# Reading a minibinder's interface with Immunity protein 26

A proline in a loop is the landmark of this site on Immunity protein 26, from a Xanthomonas polymorphic toxin system. Helices 2 and 3 of a 94-residue minibinder meet that loop and extend across a mixed surface of charged and hydrophobic side chains.

Target sequence: MGDLISIPVDESRIAIGHVIDEGQELYLCVYQPLFGAHEGAPDLFGVEIALIARTGDELLWHGRWKVIGRQELPTNIPRPYHVVGTPDGLRLRTFDGKDVRAANEQDLIAYGYHFSVSNIKFSKVMRHIHGIEPYPDDYSKVTYGVSIKRSSLT

Starting binder: MDEEVRRVEQEVAAFVVAIGDDSVDFVLSILRKLQPVYREYLIVRAKYRRAVREKMSEATVKKWRLTMEMLKGQARGIMENIRELMEYILKEHQ

A model of the two together, with the target as the first chain:
């Protein structure tokens, strides 16, 4: 926990990811700025978070993503609720999977369903938000802002 | 949805042949996550169809419809992840 991950975005620049937890999948945030590929990890205290989502570790095993350091986690890490389908209907669950209550259509709109994204989506979205390439799909669910919104019950 | 899953499975089968090395295992591990979600979708779809056929309450029909749609979304998310990873690995093998 607390590992910093180098995420290449182009020939000279990286994004930096921060591993929040390592359950069955990683919970990973990616900081807003891009950084030089040949520098050590900077102090990330107070740096804006752009993206946050559950993801696999396939590119770490592949070697494209690399651990470049370790730092304390930021204090404002969202842990969104989500909706899951069960044989007994929709349920609202905590980030860690604890049952909260029955869910309805409004909850599905407000929280979304449980999801995980590929490692590739982080690099594609980071390239897009920095103007390097287009992204034709809706990436809002992996943004920090949406995750914060989904961390409060309504 | 059956056709969408079948299509992804066919794409993975072709991908395995095209790559031919251990890197396919990353895709296969994600494909294995699809199977239980798709099985649950089929169960819920049957319950939804029965609720409609037997003219059960509006609340019951809506419950199964929403559950079915949510499972479709989960399955589609997994299929998207599979395709993104296959595309990446194919590009790396050129």
């Amino acid at each position: 926990m607390g590992d910093l991950i180098s995420i290449p975005v182009d020939e000279s620049r990286i994004a930096i990811g921060h591993v929040i937890d390592e359950g069955q999948e990683l919970y990973l945030c990616v900081y807003q700025p891009l950084f030089g590929a040949h520098e050590g990890a900077p102090d990330l205290f107070g740096v804006e978070i752009a993206l946050i989502a559950r993801t696999g570790d396939e590119l770490l095993w592949h070697g494209r993503w690399k651990v470049i350091g370790r730092q304390e986690l930021p204090t404002n890490i969202p842990r969104p609720y989500h909706v899951v389908g069960t044989p007994d209907g929709l349920r609202l669950r905590t980030f860690d999977g604890k049952d909260v209550r029955a869910a309805n259509e409004q909850d599905l709109i407000a929280y979304g369903y449980h999801f995980s994204v590929s490692n590739i989506k982080f690099s594609k979205v980071m390239r897009h938000i920095h103007g390097i390439e287009p992204y034709p799909d809706d990436y809002s669910k992996v943004t920090y802002g949406v995750s914060i919104k989904r961390s409060s019950l309504t | 949805m059956d056709e969408e899953v079948r299509r992804v499975e066919q794409e993975v089968a072709a991908f395995v042949v095209a790559i031919g090395d251990d890197s396919v295992d990353f895709v296969l591990s994600i494909l294995r996550k699809l199977q239980p979600v798709y099985r649950e979708y089929l169960i819920v779809r049957a319950k939804y169809r029965r609720a409609v056929r037997e003219k059960m309450s509006e609340a019951t029909v809506k419950k199964w419809r929403l559950t079915m749609e949510m499972l479709k979304g989960q399955a589609r998310g997994i299929m998207e992840n599979i395709r993104e990873l296959m595309e990446y690995i194919l590009k790396e093998h050129q």

Nothing here is measured at the bench: the structures and the effect of every mutation are computed predictions. Each mutant is compared with the baseline, the best design so far.

## Along helix 3

The binder's L85 rests against target E58, so what does the polar mutation L85N do? The mutant is predicted to bind worse. Asparagine still touches E58, but the salt bridges from binder E84 to target K121 and binder E92 to target R64 disappear. Leucine, a better helix former, may help hold these neighbours in place.

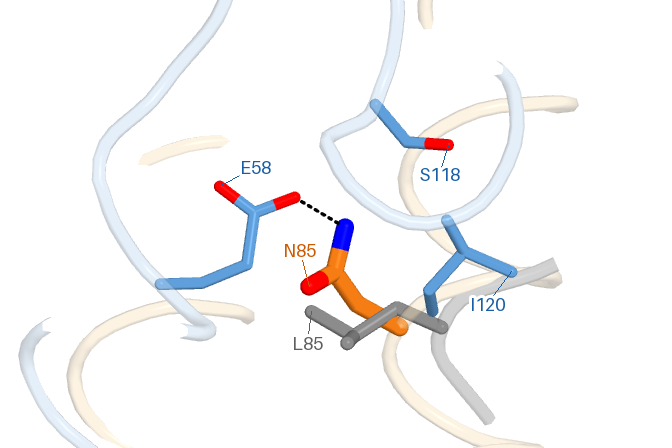
L85N beside target E58, S118 and I120, with the old side chain gray, the new one orange and target residues blue. Each close-up shows one of several predicted models, with close polar atoms joined by dashes; some don't hold up in repeat predictions, and the text doesn't count them.

Next door, binder E84 hydrogen-bonds to target S118 as well as pairing with K121; how does E84F fare? The modelled interface deteriorates. The ring cannot be placed with confidence, though losing the carboxylate's polar interactions is a plausible cause.

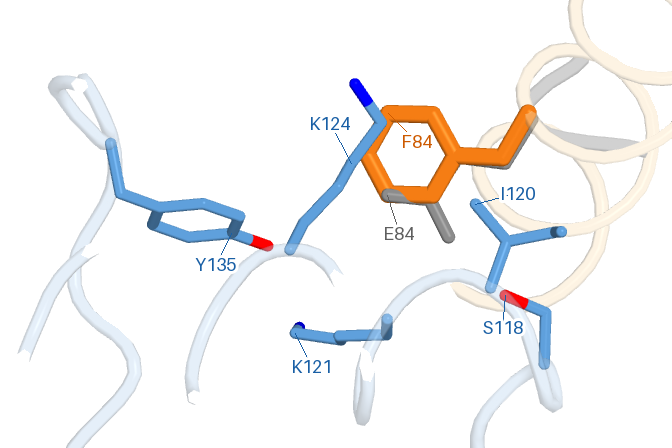
E84F with target S118, I120, K121 and K124.

Binder Q74 lies against target Y113, so what happens when Q74L offers that ring a hydrophobic partner? The mutation is predicted to be deleterious. Leucine's position is uncertain, and the contacts do not explain the result.

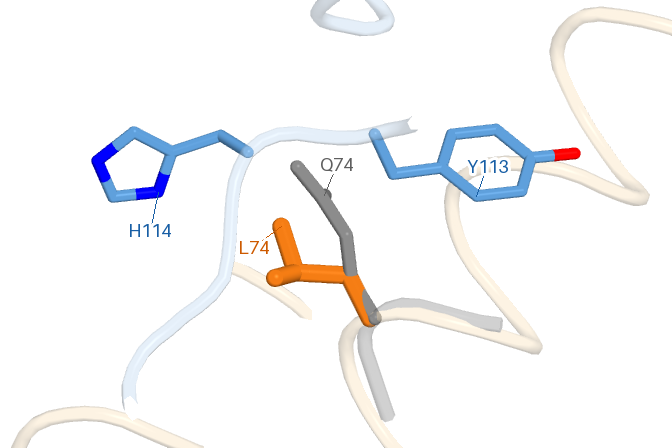
Q74L near target Y113 and H114.

## The face of helix 2

Binder F26 contacts E58, W61 and H62 on a target helix; what follows from F26M? The mutant is predicted to bind far better and becomes the baseline. Methionine keeps E58 and H62, while binder I30 gains contact with E58 and binder L85 switches from E58 to target I120. A flexible chain in place of a rigid ring probably lets both binder helices settle more comfortably.

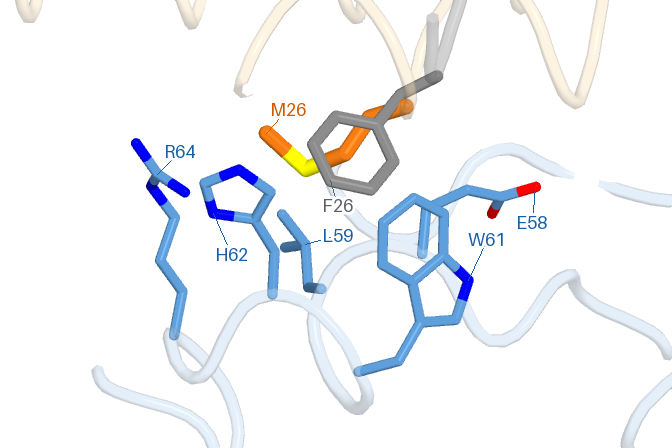
F26M among target E58, L59, W61 and H62.

Further along, binder I43 leans on the target's loop proline, P87; does trimming it with I43A matter? The change is predicted to be neutral and is not kept. Alanine makes no steady target contact, and binder E40 and W64 also let go of P87, suggesting that this packing is dispensable here.

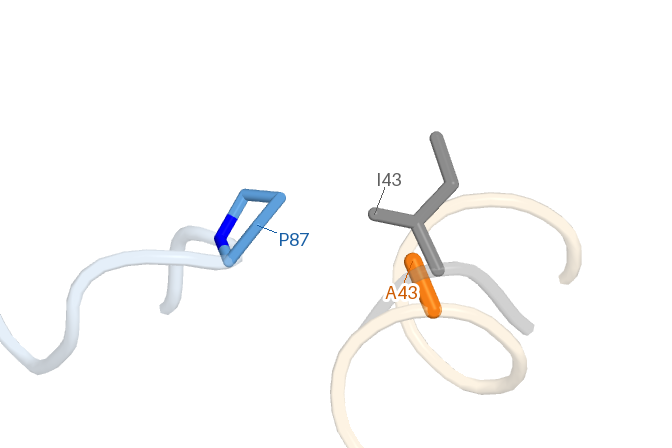
I43A opposite target P87.

## Helix 3 near target F115 and E105

Binder G77 has no consistent contact with the target, so what does G77N do by adding a side chain? The modelled interface improves, and the mutation joins F26M in the baseline. Asparagine sits against target F115 and hydrogen-bonds to the S116 backbone, while binder Q74 gains a hydrogen bond to the backbone of target G85. Loops often leave backbone groups available, which likely suits a short amide.

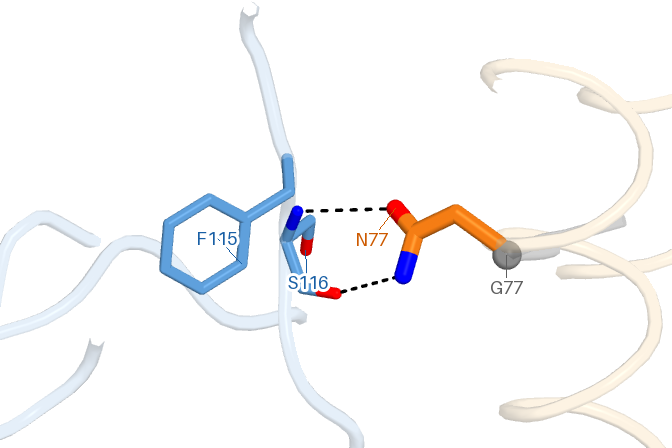
G77N alongside target F115 and S116.

Binder K62 forms a salt bridge with target E105; how does K62R, which conserves the charge, compare? Predicted binding is about the same, so lysine stays. Arginine makes the same bridge, and either positive group seems adequate.

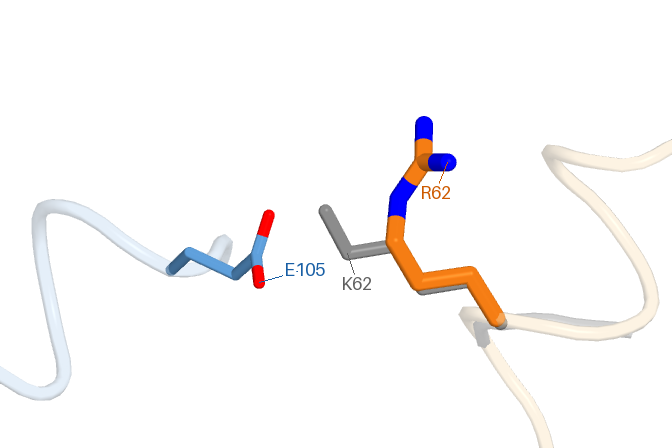
K62R facing target E105.

## Around target E58

On helix 2, binder I30 nestles against target E58; what comes of enlarging it through I30Y? The mutation is predicted to destabilize the complex. Tyrosine hydrogen-bonds to target E58 and the G56 backbone and touches S118, but binder K33 loses the salt bridge it makes with E58 in the baseline. The ring may disturb more than it contributes.

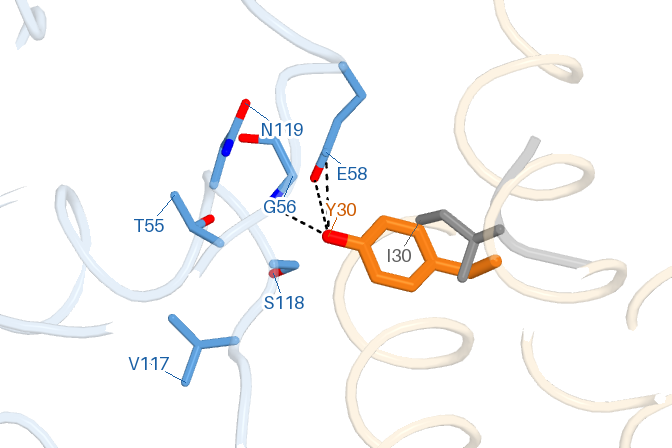
I30Y with target G56, E58 and S118.

What if I30R replaces that same nonpolar contact with a positive charge beside E58? This mutant is predicted to bind worse. Arginine forms salt bridges with target E25 and E58 and hydrogen-bonds to S116 and the V117 backbone. However, binder K33 again loses E58, and binder E84 loses packing against target S118 and I120. Added interactions apparently need not repay the ones they displace.

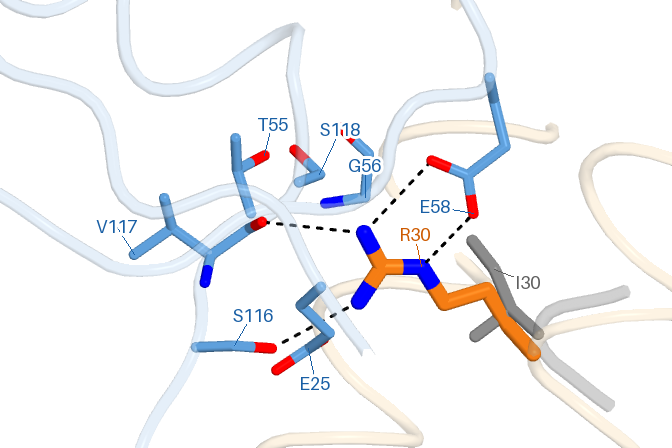
I30R amid target E25, E58, S116 and V117.

Binder K33 itself pairs with target E25 and E58, so how does the complex respond to K33A? The modelled interface deteriorates. Alanine has no lasting contact with the target, which suggests that this acidic patch favors a positive charge delivered from position 33.

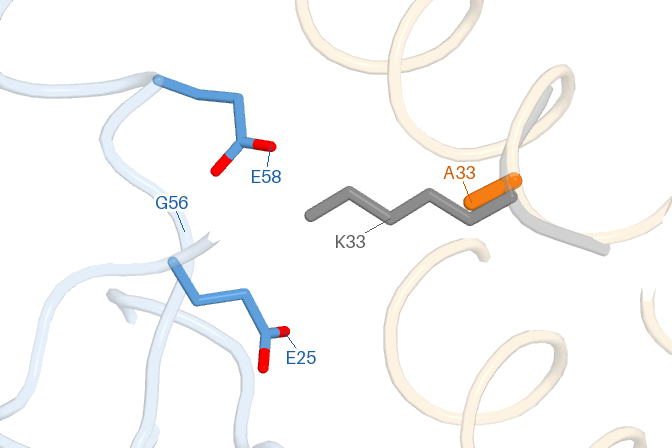
K33A across from target E25, G56 and E58.

## Helix 3 from target R64 to G85

Binder Y88 packs against target R64 and I120; what is the effect of swapping its ring for a flexible chain in Y88M? The mutation is predicted to be deleterious. Methionine retains I120 but not R64, and binder E84 loses a salt bridge to target K124. Tyrosine's broad ring probably spans this surface better.

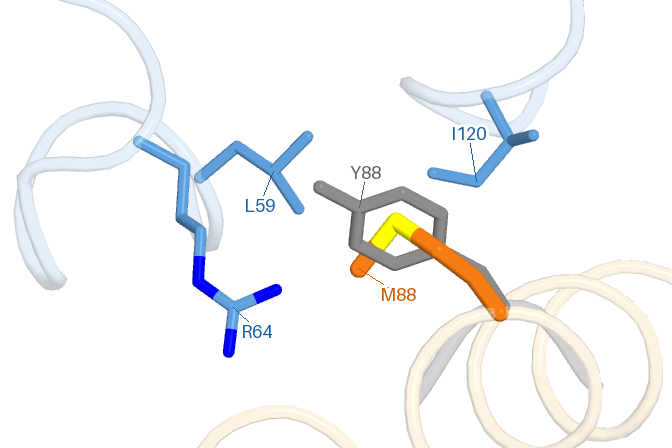
Y88M near target L59, R64 and I120.

Binder E84 now hydrogen-bonds to target S118, touches I120 and pairs with K121 and K124; what does the similarly sized leucine of E84L do? The mutant is predicted to bind far worse. Leucine still contacts I120 and K124 but can make neither the hydrogen bond nor the salt bridges. Together with E84F, this points to the carboxylate as the feature that matters.

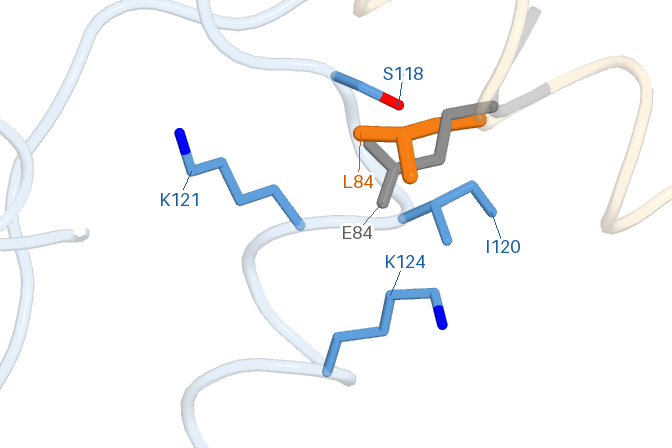
E84L among target S118, I120, K121 and K124.

With binder Q74 now hydrogen-bonded to the backbone of target G85, how does Q74M turn out? It is predicted to destabilize the complex. Methionine only grazes target G85, Y113 and H114. Like leucine before it, it lacks an amide, so the position appears to prefer a polar tip.

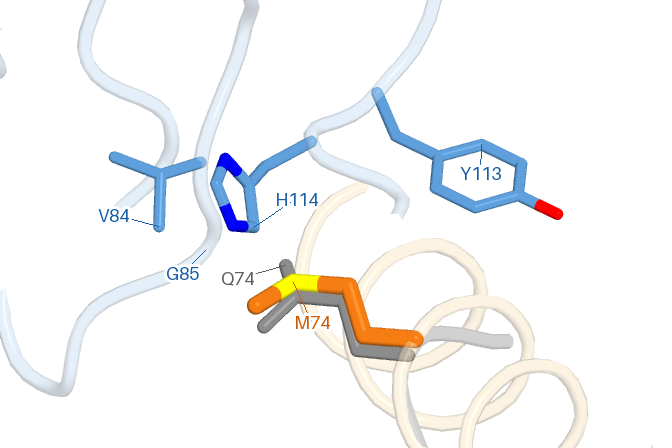
Q74M beside target G85, Y113 and H114.

## Helix 2 from target E58 to P87

Back where binder I30 meets target E58, what does shrinking the side chain with I30A bring? The mutant is predicted to bind worse. Alanine scarcely reaches E58, and binder E84 loses packing against target S118, I120 and K124. Since larger replacements also fall short, isoleucine's intermediate size may be what fits.

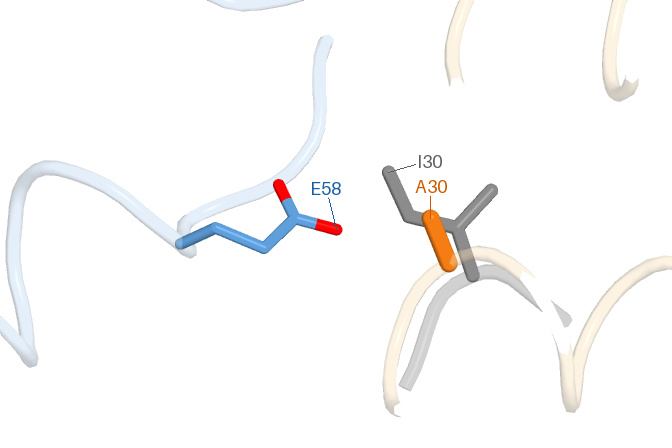
I30A next to target E58.

Binder E40 rests on target P87; what happens when E40D shortens it by one methylene? The mutation is predicted to be beneficial and enters the baseline. Aspartate still touches P87, while binder I43 regains P87 and binder M70 regains target V83. The shorter side chain may let the loop sit more snugly against the binder.

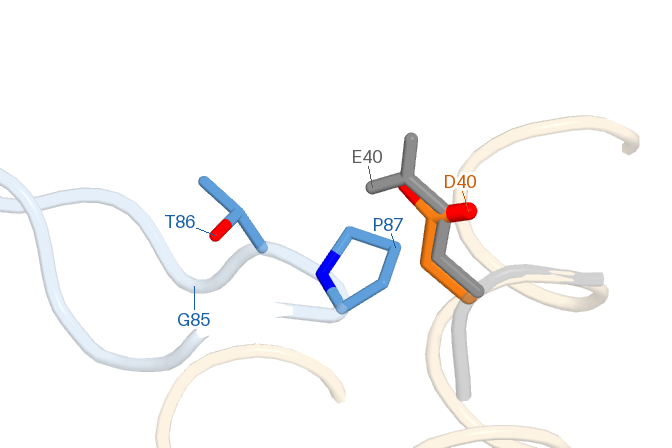
E40D by target G85, T86 and P87.

## The interface as a whole

The best design combines F26M, G77N and E40D and is predicted to bind far better than the start, with a confidently modelled interface.

Final binder: MDEEVRRVEQEVAAFVVAIGDDSVDMVLSILRKLQPVYRDYLIVRAKYRRAVREKMSEATVKKWRLTMEMLKGQARNIMENIRELMEYILKEHQ

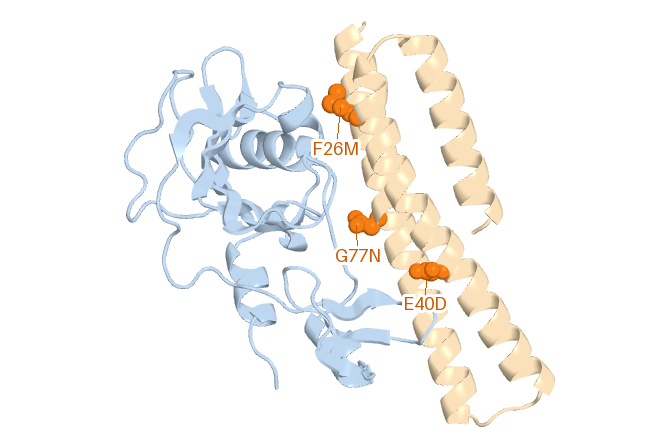
The final complex, with the target pale blue, the binder pale orange and the side chains of F26M, E40D and G77N as orange spheres.

On binder helix 2, the predictions favor flexible methionine at 26 against target E58 and H62, a medium-sized hydrophobic residue at 30, a positive charge at 33 for E58, and short aspartate at 40 beside P87.

On helix 3, they favor amides at 74 and 77 to bond with the target backbone, leucine at 85, tyrosine at 88, and especially glutamate at 84 for target S118, K121 and K124. Binder M70 and N81 also sit in the modelled interface, though neither is varied. Position 43 tolerates alanine, and 62 accepts lysine or arginine.

The predictions argue against making 74 or 84 hydrophobic, removing the charge at 33, and either crowding or hollowing out position 30, even when a larger residue offers new polar contacts.